User: I have two sequences. The target, a protein-tyrosine-phosphatase from Acidobacteriota (possibly one domain of it), is MTKGTKLHWVDGPWPGKLAVAARPRGGDWLEDEIASWHGAGIDTVLSLLTPEEEQSLDLANEASEVKARGMDFMQLPIPDREVPGSETEVSAALEKLNSKLASGRNVIVHCRQGVGRSGLVAACLLVTNGLDAKTAVKNISAARGVAIPETKEQRQWIDHYAAVLTSTK
The 70-residue minibinder, which serves as the first baseline, is QQQQQRLRALQRKLRATAEFLIQERGITDLQIIKKALSEAAPPSDDMSDEEMQAEQQLFRQIREYLQQQQ

A model of the two together, with the target as the first chain:
Amino acid sequence: MTKGTKLHWVDGPWPGKLAVAARPRGGDWLEDEIASWHGAGIDTVLSLLTPEEEQSLDLANEASEVKARGMDFMQLPIPDREVPGSETEVSAALEKLNSKLASGRNVIVHCRQGVGRSGLVAACLLVTNGLDAKTAVKNISAARGVAIPETKEQRQWIDHYAAVLTSTK
Amino acid sequence: QQQQQRLRALQRKLRATAEFLIQERGITDLQIIKKALSEAAPPSDDMSDEEMQAEQQLFRQIREYLQQQQ
Repeated sequence: MTKGTKLHWVDGPWPGKLAVAARPRGGDWLEDEIASWHGAGIDTVLSLLTPEEEQSLDLANEASEVKARGMDFMQLPIPDREVPGSETEVSAALEKLNSKLASGRNVIVHCRQGVGRSGLVAACLLVTNGLDAKTAVKNISAARGVAIPETKEQRQWIDHYAAVLTSTK
Repeated sequence: QQQQQRLRALQRKLRATAEFLIQERGITDLQIIKKALSEAAPPSDDMSDEEMQAEQQLFRQIREYLQQQQ
């Protein structure tokens, strides 16, 4: 079995485990990448890539390869270096991820580099589970090994998400 | 510029690995070649898209070459 793209495990309050990562290698390597996730115990994959990125990175078969291994595949396209276009879609995806993690399932969230978009989503997931935005960003950055997210707009989105969540409690 | 130099160095390393396996050792098993390429250029967090794809593109070329030899 060939080595896959590195998984960055994030501490969280769930019996399941959360990882962030860069996109998997596509084309002839895709089966190997998915097998590596399966061997690491991943049950659910959330891809933040756009359809254009999926095509250009030779990942068009990612969903089918993930499903062929009995894993769940979710998509939430966010343009590179940008923010989600719909708070409702993000909240729905996070509820599903939180449910999987609470049940002991392991989840990977990936985008292109595993920093900006993946950092945003992972931070919001920690915020949903009671961390303030600053602590969530710090914890994800430590797990990833670099500062996350990539842009000020992405950081502001995390802060806004946290503020909205607090105001609806 | 620096990224371009890294990409060229990676491509030379991968090509040399493949040429050694195919030309010197006579290996045509695509899984063995795939494993060797991954070992020569393990995925890294700071790799560009072009660097991450260089392995994929070279392997595709090798597969097509070996199929033509048959």
Where do they meet?

Reply: On the target, the site combines the helix holding Trp29 and Asp32 with loops around Thr2 to His8, Ala22 to Asp28, Asp58 and Arg112; Ser56, Leu57 and Arg144 lie at its edges. It is rich in arginine, with a few acids and one exposed tryptophan. The binder meets it with its second and third helices and the loop between them. The structures and the outcome of every change discussed here are computational predictions, not laboratory measurements.

User: Start on the binder's third helix. What does Arg63Glu do?

Reply: This candidate ranks far worse, so the baseline stays. Arg63 forms a salt bridge with the target's Asp28. With Glu63, the model no longer places the binder confidently. The likely reason is charge: glutamate would put a negative group beside a negative aspartate.

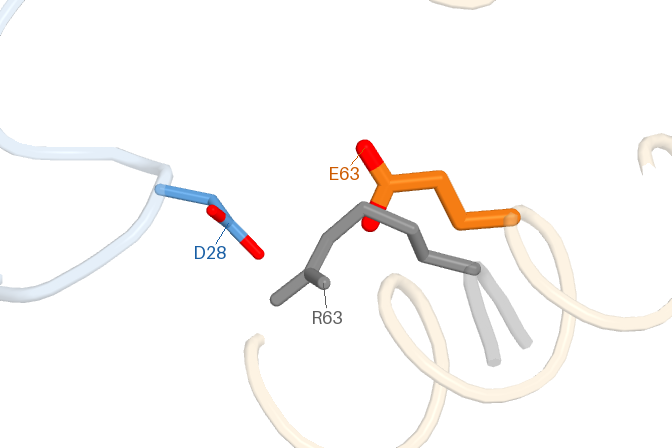
Arg63Glu near the target's Asp28, with the old side chain in gray, the new one in orange and the target in blue. Dashes in these pictures mark polar contacts in a single prediction; the text goes by what most predictions agree on, which may be fewer bonds.

User: And Asp49Phe, at the start of that helix?

Reply: Far worse again, and it is not kept. Asp49 pairs with two target arginines, Arg23 and Arg112, and also rests against Arg112. Phenylalanine carries no charge to answer either one, which probably matters here; the predicted complex loses its confident arrangement.

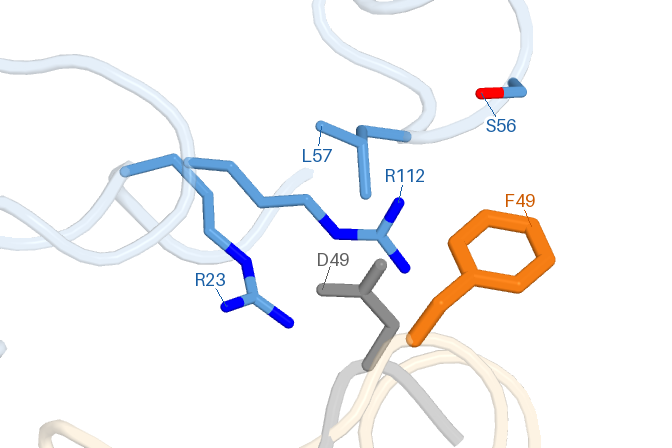
Asp49Phe beside the target's Arg23, Ser56, Leu57 and Arg112.

User: Next, Glu55Phe, further along the same helix.

Reply: It ranks worse, though not by the widest margin, and the baseline is unchanged. Glu55 makes a salt bridge with the target's Arg25 and lies against Trp29. An aromatic side chain might have been expected to suit the tryptophan, yet no dependable pose comes out. Losing all polarity next to Arg25 may be the cost.

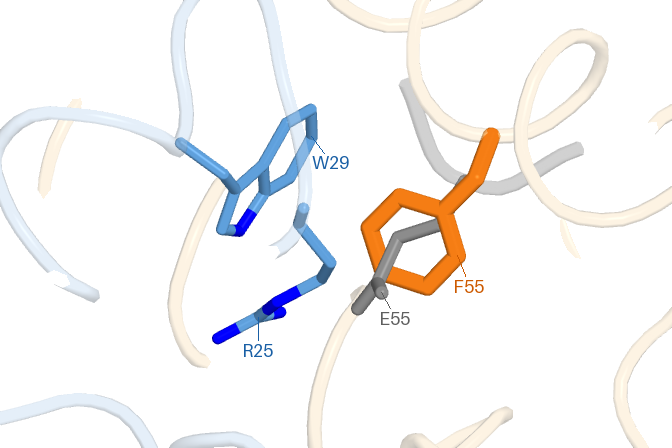
Glu55Phe beside the target's Arg25 and Trp29.

User: What about Phe59Lys, one turn on?

Reply: That is far worse, and the change is dropped. Phe59 covers the target's Trp29 and touches Asp28. Lysine could in principle attract the nearby acids, but it gives up the aromatic surface facing the tryptophan, and the model cannot settle the complex. The aromatic contact seems to be worth more than an added charge.

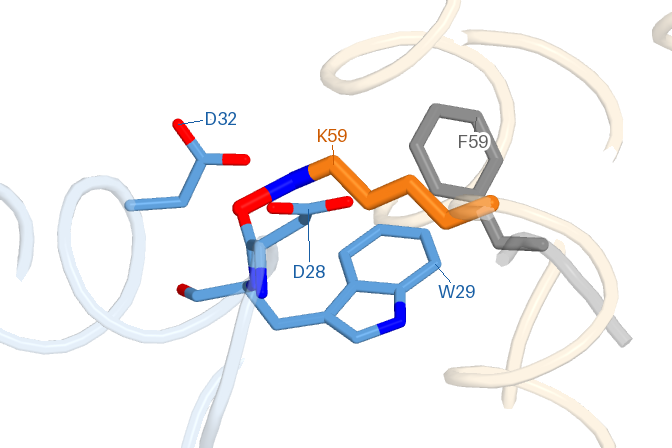
Phe59Lys near the target's Asp28, Trp29 and Asp32.

User: Back to position 55, now with Glu55Gln.

Reply: This one ranks better and becomes the new baseline. Gln55 keeps the contact with the target's Trp29 but gives up the salt bridge to Arg25. Nearby, Met52 now reaches Arg25, while Gln53 and Gln56 pick up contacts with Leu57. Two other links disappear: Ser38 to Arg25 and Asp45 to Arg144. A neutral polar side chain appears to be enough here, though the mixed gains and losses don't fully explain the improvement.

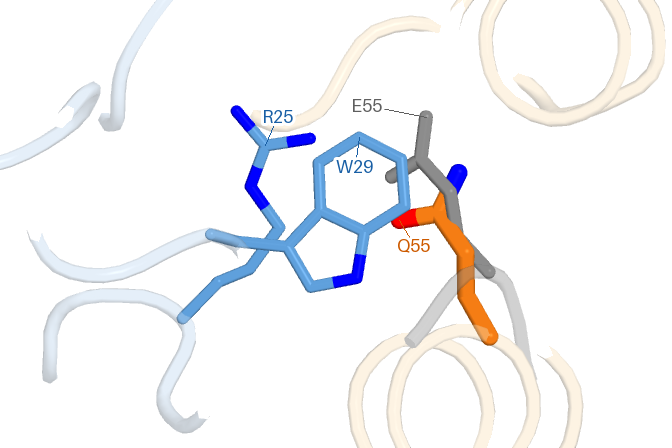
Glu55Gln beside the target's Arg25 and Trp29.

User: With Gln55 in place, how does Ser38Leu on the second helix fare?

Reply: It ranks worse, so Ser38 stays. Both side chains lie against the target's Thr2 and Trp29, and the leucine candidate even gains contacts elsewhere: Pro43 with Gly4, and Asp45 with Lys6. The contact list therefore doesn't explain the drop. Leucine's larger, greasy side chain may simply suit this spot poorly.

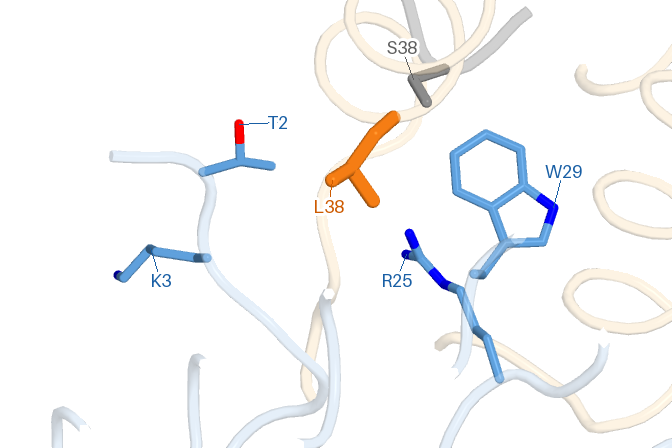
Ser38Leu near the target's Thr2, Lys3, Arg25 and Trp29.

User: Then Gln56Arg, on the third helix?

Reply: Far better, and it is carried forward. Gln56 hydrogen-bonds to the target's Arg23 and to the backbone of Gly26 and Leu57, and it rests on Arg25, Gly26 and Trp29. Arg56 gives up those hydrogen bonds and the Arg25 contact, keeps Gly26 and Trp29, and reaches Asp58. A positive side chain near that acid is a plausible benefit. Around it, Ser38 regains its hydrogen bond to Arg25, while Asp49 and Met52 lose some contacts.

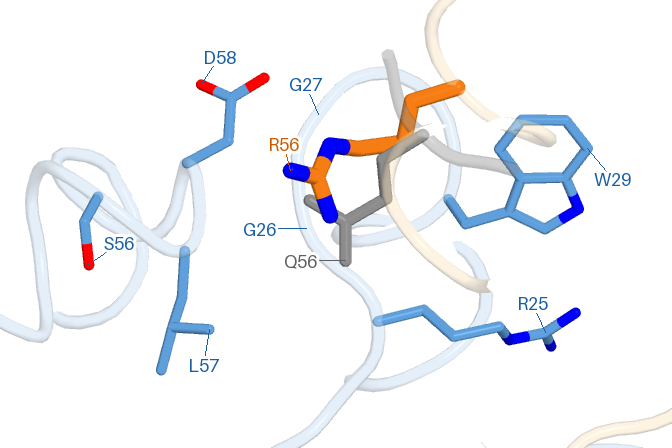
Gln56Arg among the target's Arg25, Gly26, Gly27, Trp29, Ser56, Leu57 and Asp58.

User: In the connecting loop, what comes of Pro43Phe?

Reply: The candidate ranks far worse and is set aside. Pro43 nestles against the target's Gly4, Thr5 and Arg25. Phe43 still meets Thr5 and Arg25 but loses Gly4, and Ser38 loses its hydrogen bond to Arg25. The bulkier ring is probably a poor fit for a place that holds a compact proline.

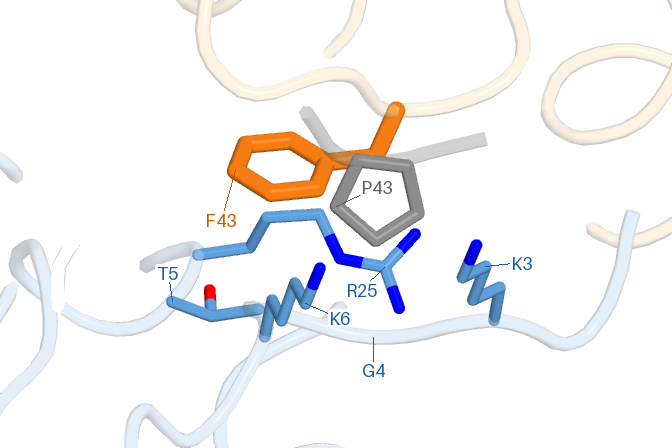
Pro43Phe near the target's Lys3, Gly4, Thr5, Lys6 and Arg25.

User: Lys35Gln, on the second helix?

Reply: It ranks about the same, and the baseline keeps Lys35. The lysine has no lasting contact with the target, whereas Gln35 lies against Thr2. That one extra touch brings no predicted gain, perhaps because the position is at the rim of the interface.

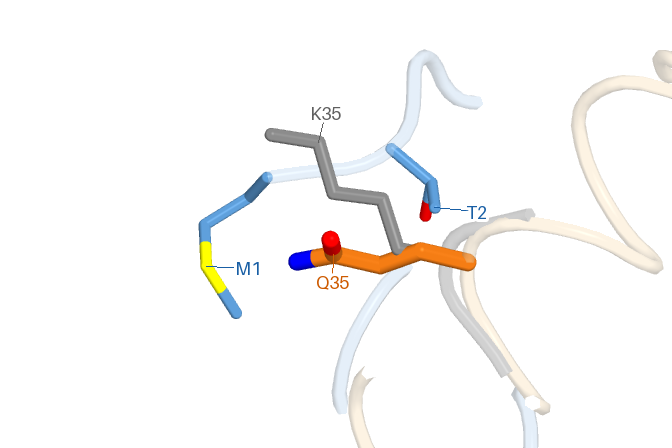
Lys35Gln near the target's Met1 and Thr2.

User: Now that position 56 holds arginine, what about Arg56Trp?

Reply: Far worse; Arg56 remains. It rests on the target's Gly26, Trp29 and Asp58, and with Trp56 the predicted pose is no longer trustworthy. Tryptophan offers aromatic surface but no positive charge for Asp58, which fits the idea that charge helps at this position.

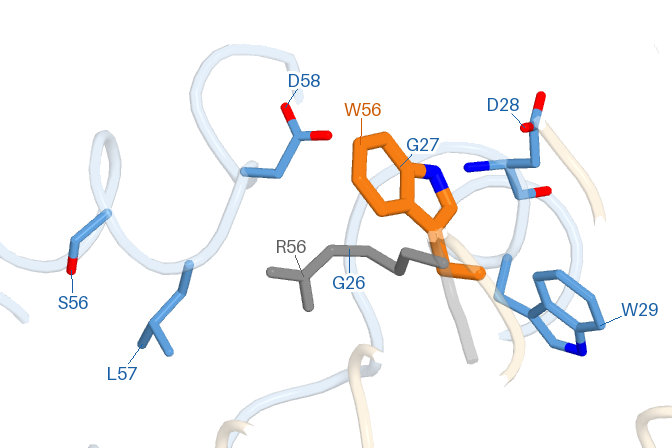
Arg56Trp among the target's Gly26, Gly27, Asp28, Trp29, Ser56, Leu57 and Asp58.

User: And Lys34Pro, on the second helix?

Reply: This ranks far worse and goes no further. Lys34 does several jobs: a salt bridge with the target's Asp32, a hydrogen bond to the backbone of Asp28, and contact with Asp28 and Trp29. Proline has no charge to offer Asp32 and also tends to disrupt helices, so either effect could explain the loss of a confident complex.

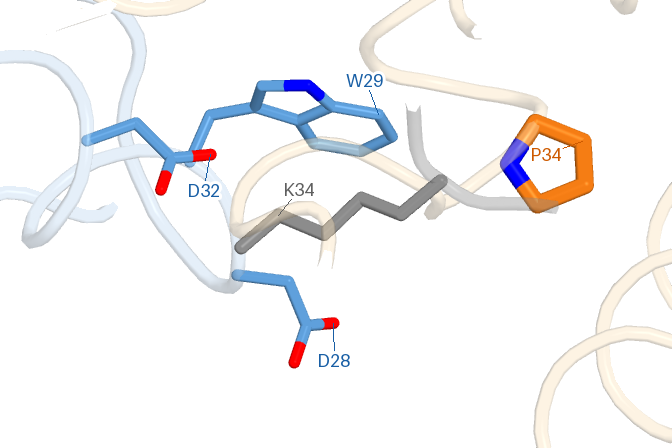
Lys34Pro, laid onto the earlier design's pose, near the target's Asp28, Trp29 and Asp32.

User: Position 49 again, this time as Asp49Lys.

Reply: It is far worse, and Asp49 stays. In this baseline the aspartate still bridges to both Arg23 and Arg112 of the target. Lysine reverses the charge and would likely repel them; the model finds no reliable placement.

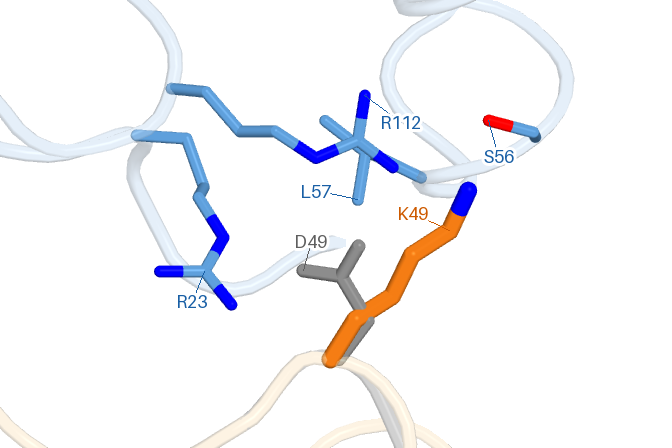
Asp49Lys, laid onto the earlier design's pose, near the target's Arg23, Ser56, Leu57 and Arg112.

User: Does Phe59Lys behave differently now that Gln55 and Arg56 are present?

Reply: No, it is far worse here too, and the baseline is unchanged. Phe59 still covers the target's Asp28 and Trp29, and replacing it again leaves the complex without a confident pose. The need for an aromatic group against Trp29 seems to hold in both backgrounds.

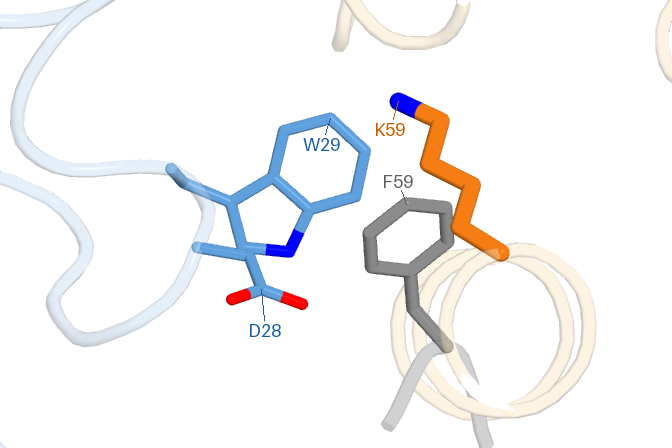
Phe59Lys, on the later baseline, near the target's Asp28 and Trp29.

User: Position 38 once more: Ser38Thr.

Reply: This candidate ranks better and is the new baseline. Ser38 hydrogen-bonds to the target's Arg25; Thr38 instead hydrogen-bonds to Trp29 and rests on Thr2, which Lys34 now touches as well. Threonine is only slightly larger than serine and keeps its hydroxyl, so a small polar side chain with a little more surface may be what suits this spot.

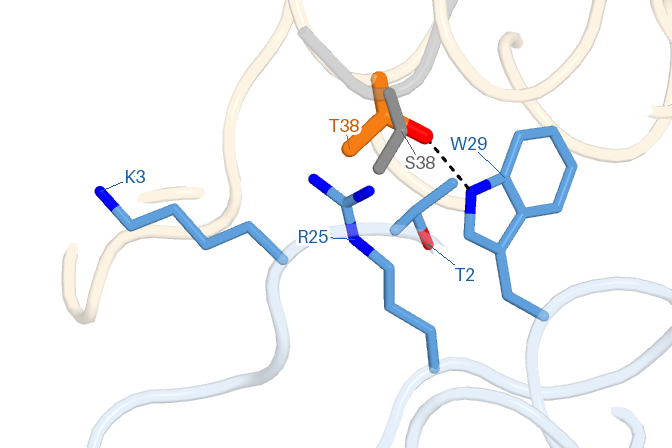
Ser38Thr near the target's Thr2, Lys3, Arg25 and Trp29.

User: What about Ser48Asp, in the loop just before the third helix?

Reply: Far worse, so Ser48 is retained. Either side chain makes only marginal contact with the target's Arg23. The one recorded loss is the hydrogen bond from Met47's backbone to Arg23. Opposite charges should attract here, so the contacts don't account for such a large drop.

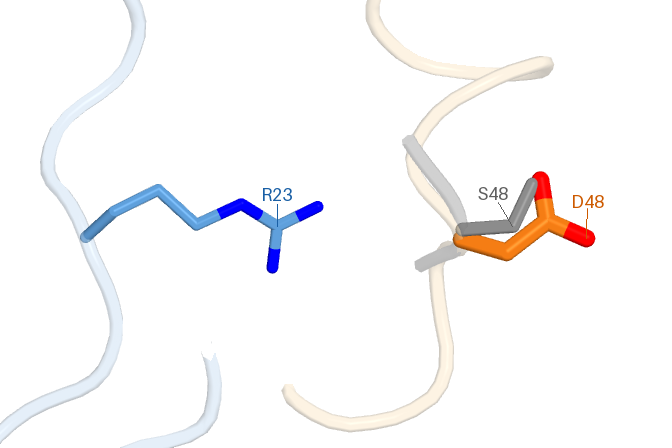
Ser48Asp near the target's Arg23.

User: Arg12Ala, on the first helix?

Reply: It comes out level with the baseline and is not adopted. Neither side chain has a steady contact with the target. Lys34 loses its touch on Thr2, with no visible effect on the ranking. Position 12 is simply away from the interface.

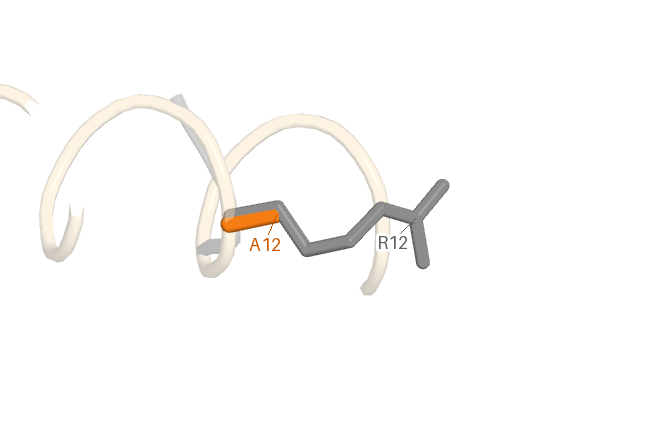
Arg12Ala, where no target residue is close enough to be drawn.

User: And Lys35Gln on this newer baseline, with Thr38 in place?

Reply: There is no real difference in rank, and Lys35 stays. The lysine only grazes the target's Thr2; the glutamine grazes Met1 and Thr2. With so little contact either way, a neutral result is unsurprising.

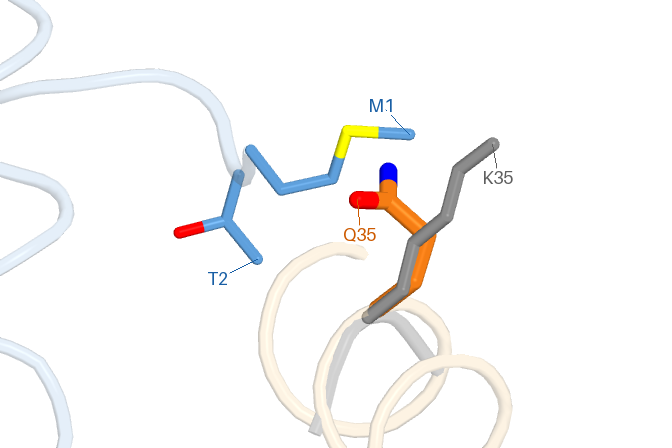
Lys35Gln, on the later baseline, near the target's Met1 and Thr2.

User: How about Lys34Ser?

Reply: It ranks far worse and is rejected. Lys34 now touches the target's Thr2 and Trp29, while keeping its salt bridge with Asp32 and its hydrogen bond to the backbone of Asp28. Serine is polar but short and uncharged, so it probably can't replace that set of contacts, and confidence in the pose is lost.

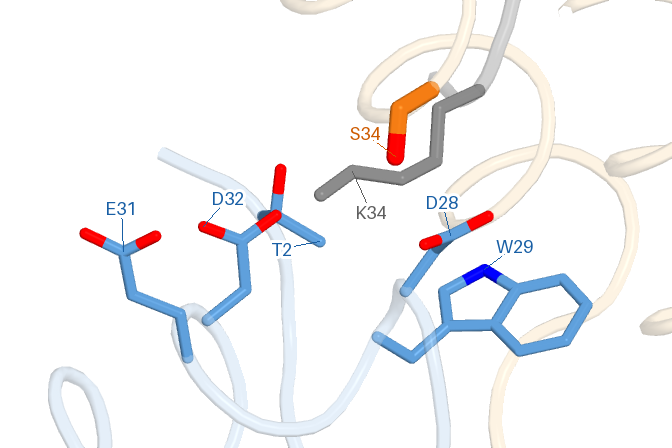
Lys34Ser near the target's Thr2, Asp28, Trp29, Glu31 and Asp32.

User: And Gln57Glu, on the third helix?

Reply: Its rank is about the same, so the baseline stands. Position 57 has no steady target contact with either side chain. Elsewhere, Lys34 loses Thr2 and Arg60 loses its salt bridge with Asp58, yet the ranking hardly moves. Those two contacts may add little on their own.

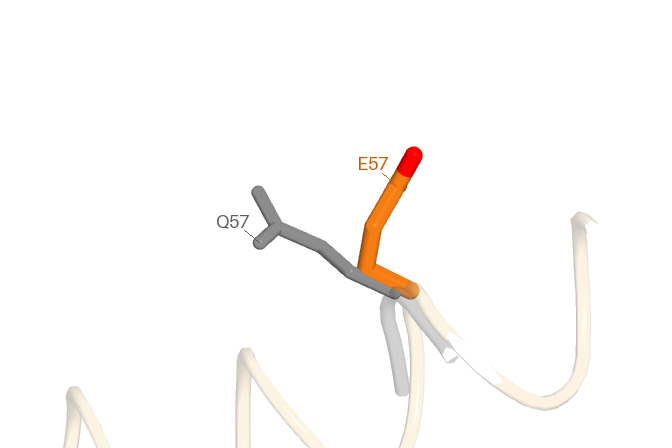
Gln57Glu, where no target residue is close enough to be drawn.

User: Which design comes out on top, and what does it teach about this target?

Reply: The best is the starting design with Glu55Gln + Gln56Arg + Ser38Thr, predicted to rank far better than the start. Its sequence is QQQQQRLRALQRKLRATAEFLIQERGITDLQIIKKALTEAAPPSDDMSDEEMQAQRQLFRQIREYLQQQQ

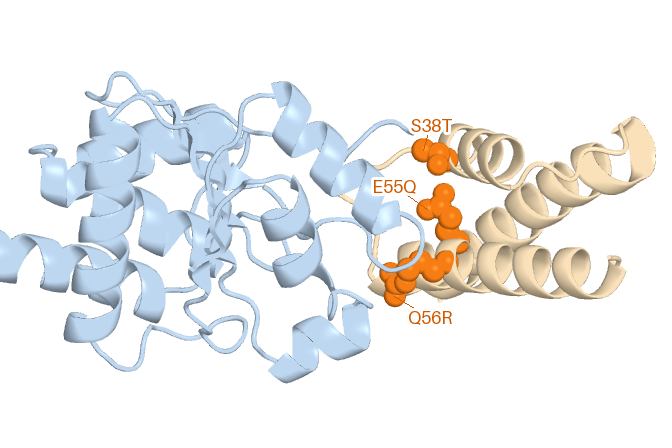
The whole final complex, with the target in pale blue, the binder in pale orange and the side chains that differ from the start as orange spheres.

The predictions favor matching charge on both sides of the site. Asp49 should stay negative between the target's Arg23 and Arg112, as both phenylalanine and lysine fare far worse there. Lys34 seems to need its long, positive side chain for Asp32 and the backbone of Asp28; proline and serine do not replace it. Arg63 suits Asp28, and a negative residue there does badly. At position 56, arginine is favored over glutamine and tryptophan, plausibly because of Asp58.

Around the target's Trp29, Phe59 should remain aromatic, since lysine does badly in two backgrounds. That doesn't make every neighbor a place for aromatics: position 55 prefers glutamine to glutamate and does poorly with phenylalanine. Position 38 favors a small side chain with a hydroxyl, threonine ahead of serine, while leucine ranks below serine. Pro43 looks best left compact.

Avoid reversing charges at the salt bridges, adding bulk at position 43 or a large greasy side chain at 38, and placing aspartate at 48, although the reason for that last one is unclear. Positions 12, 35 and 57 tolerate the changes tried, so they offer freedom but little predicted gain.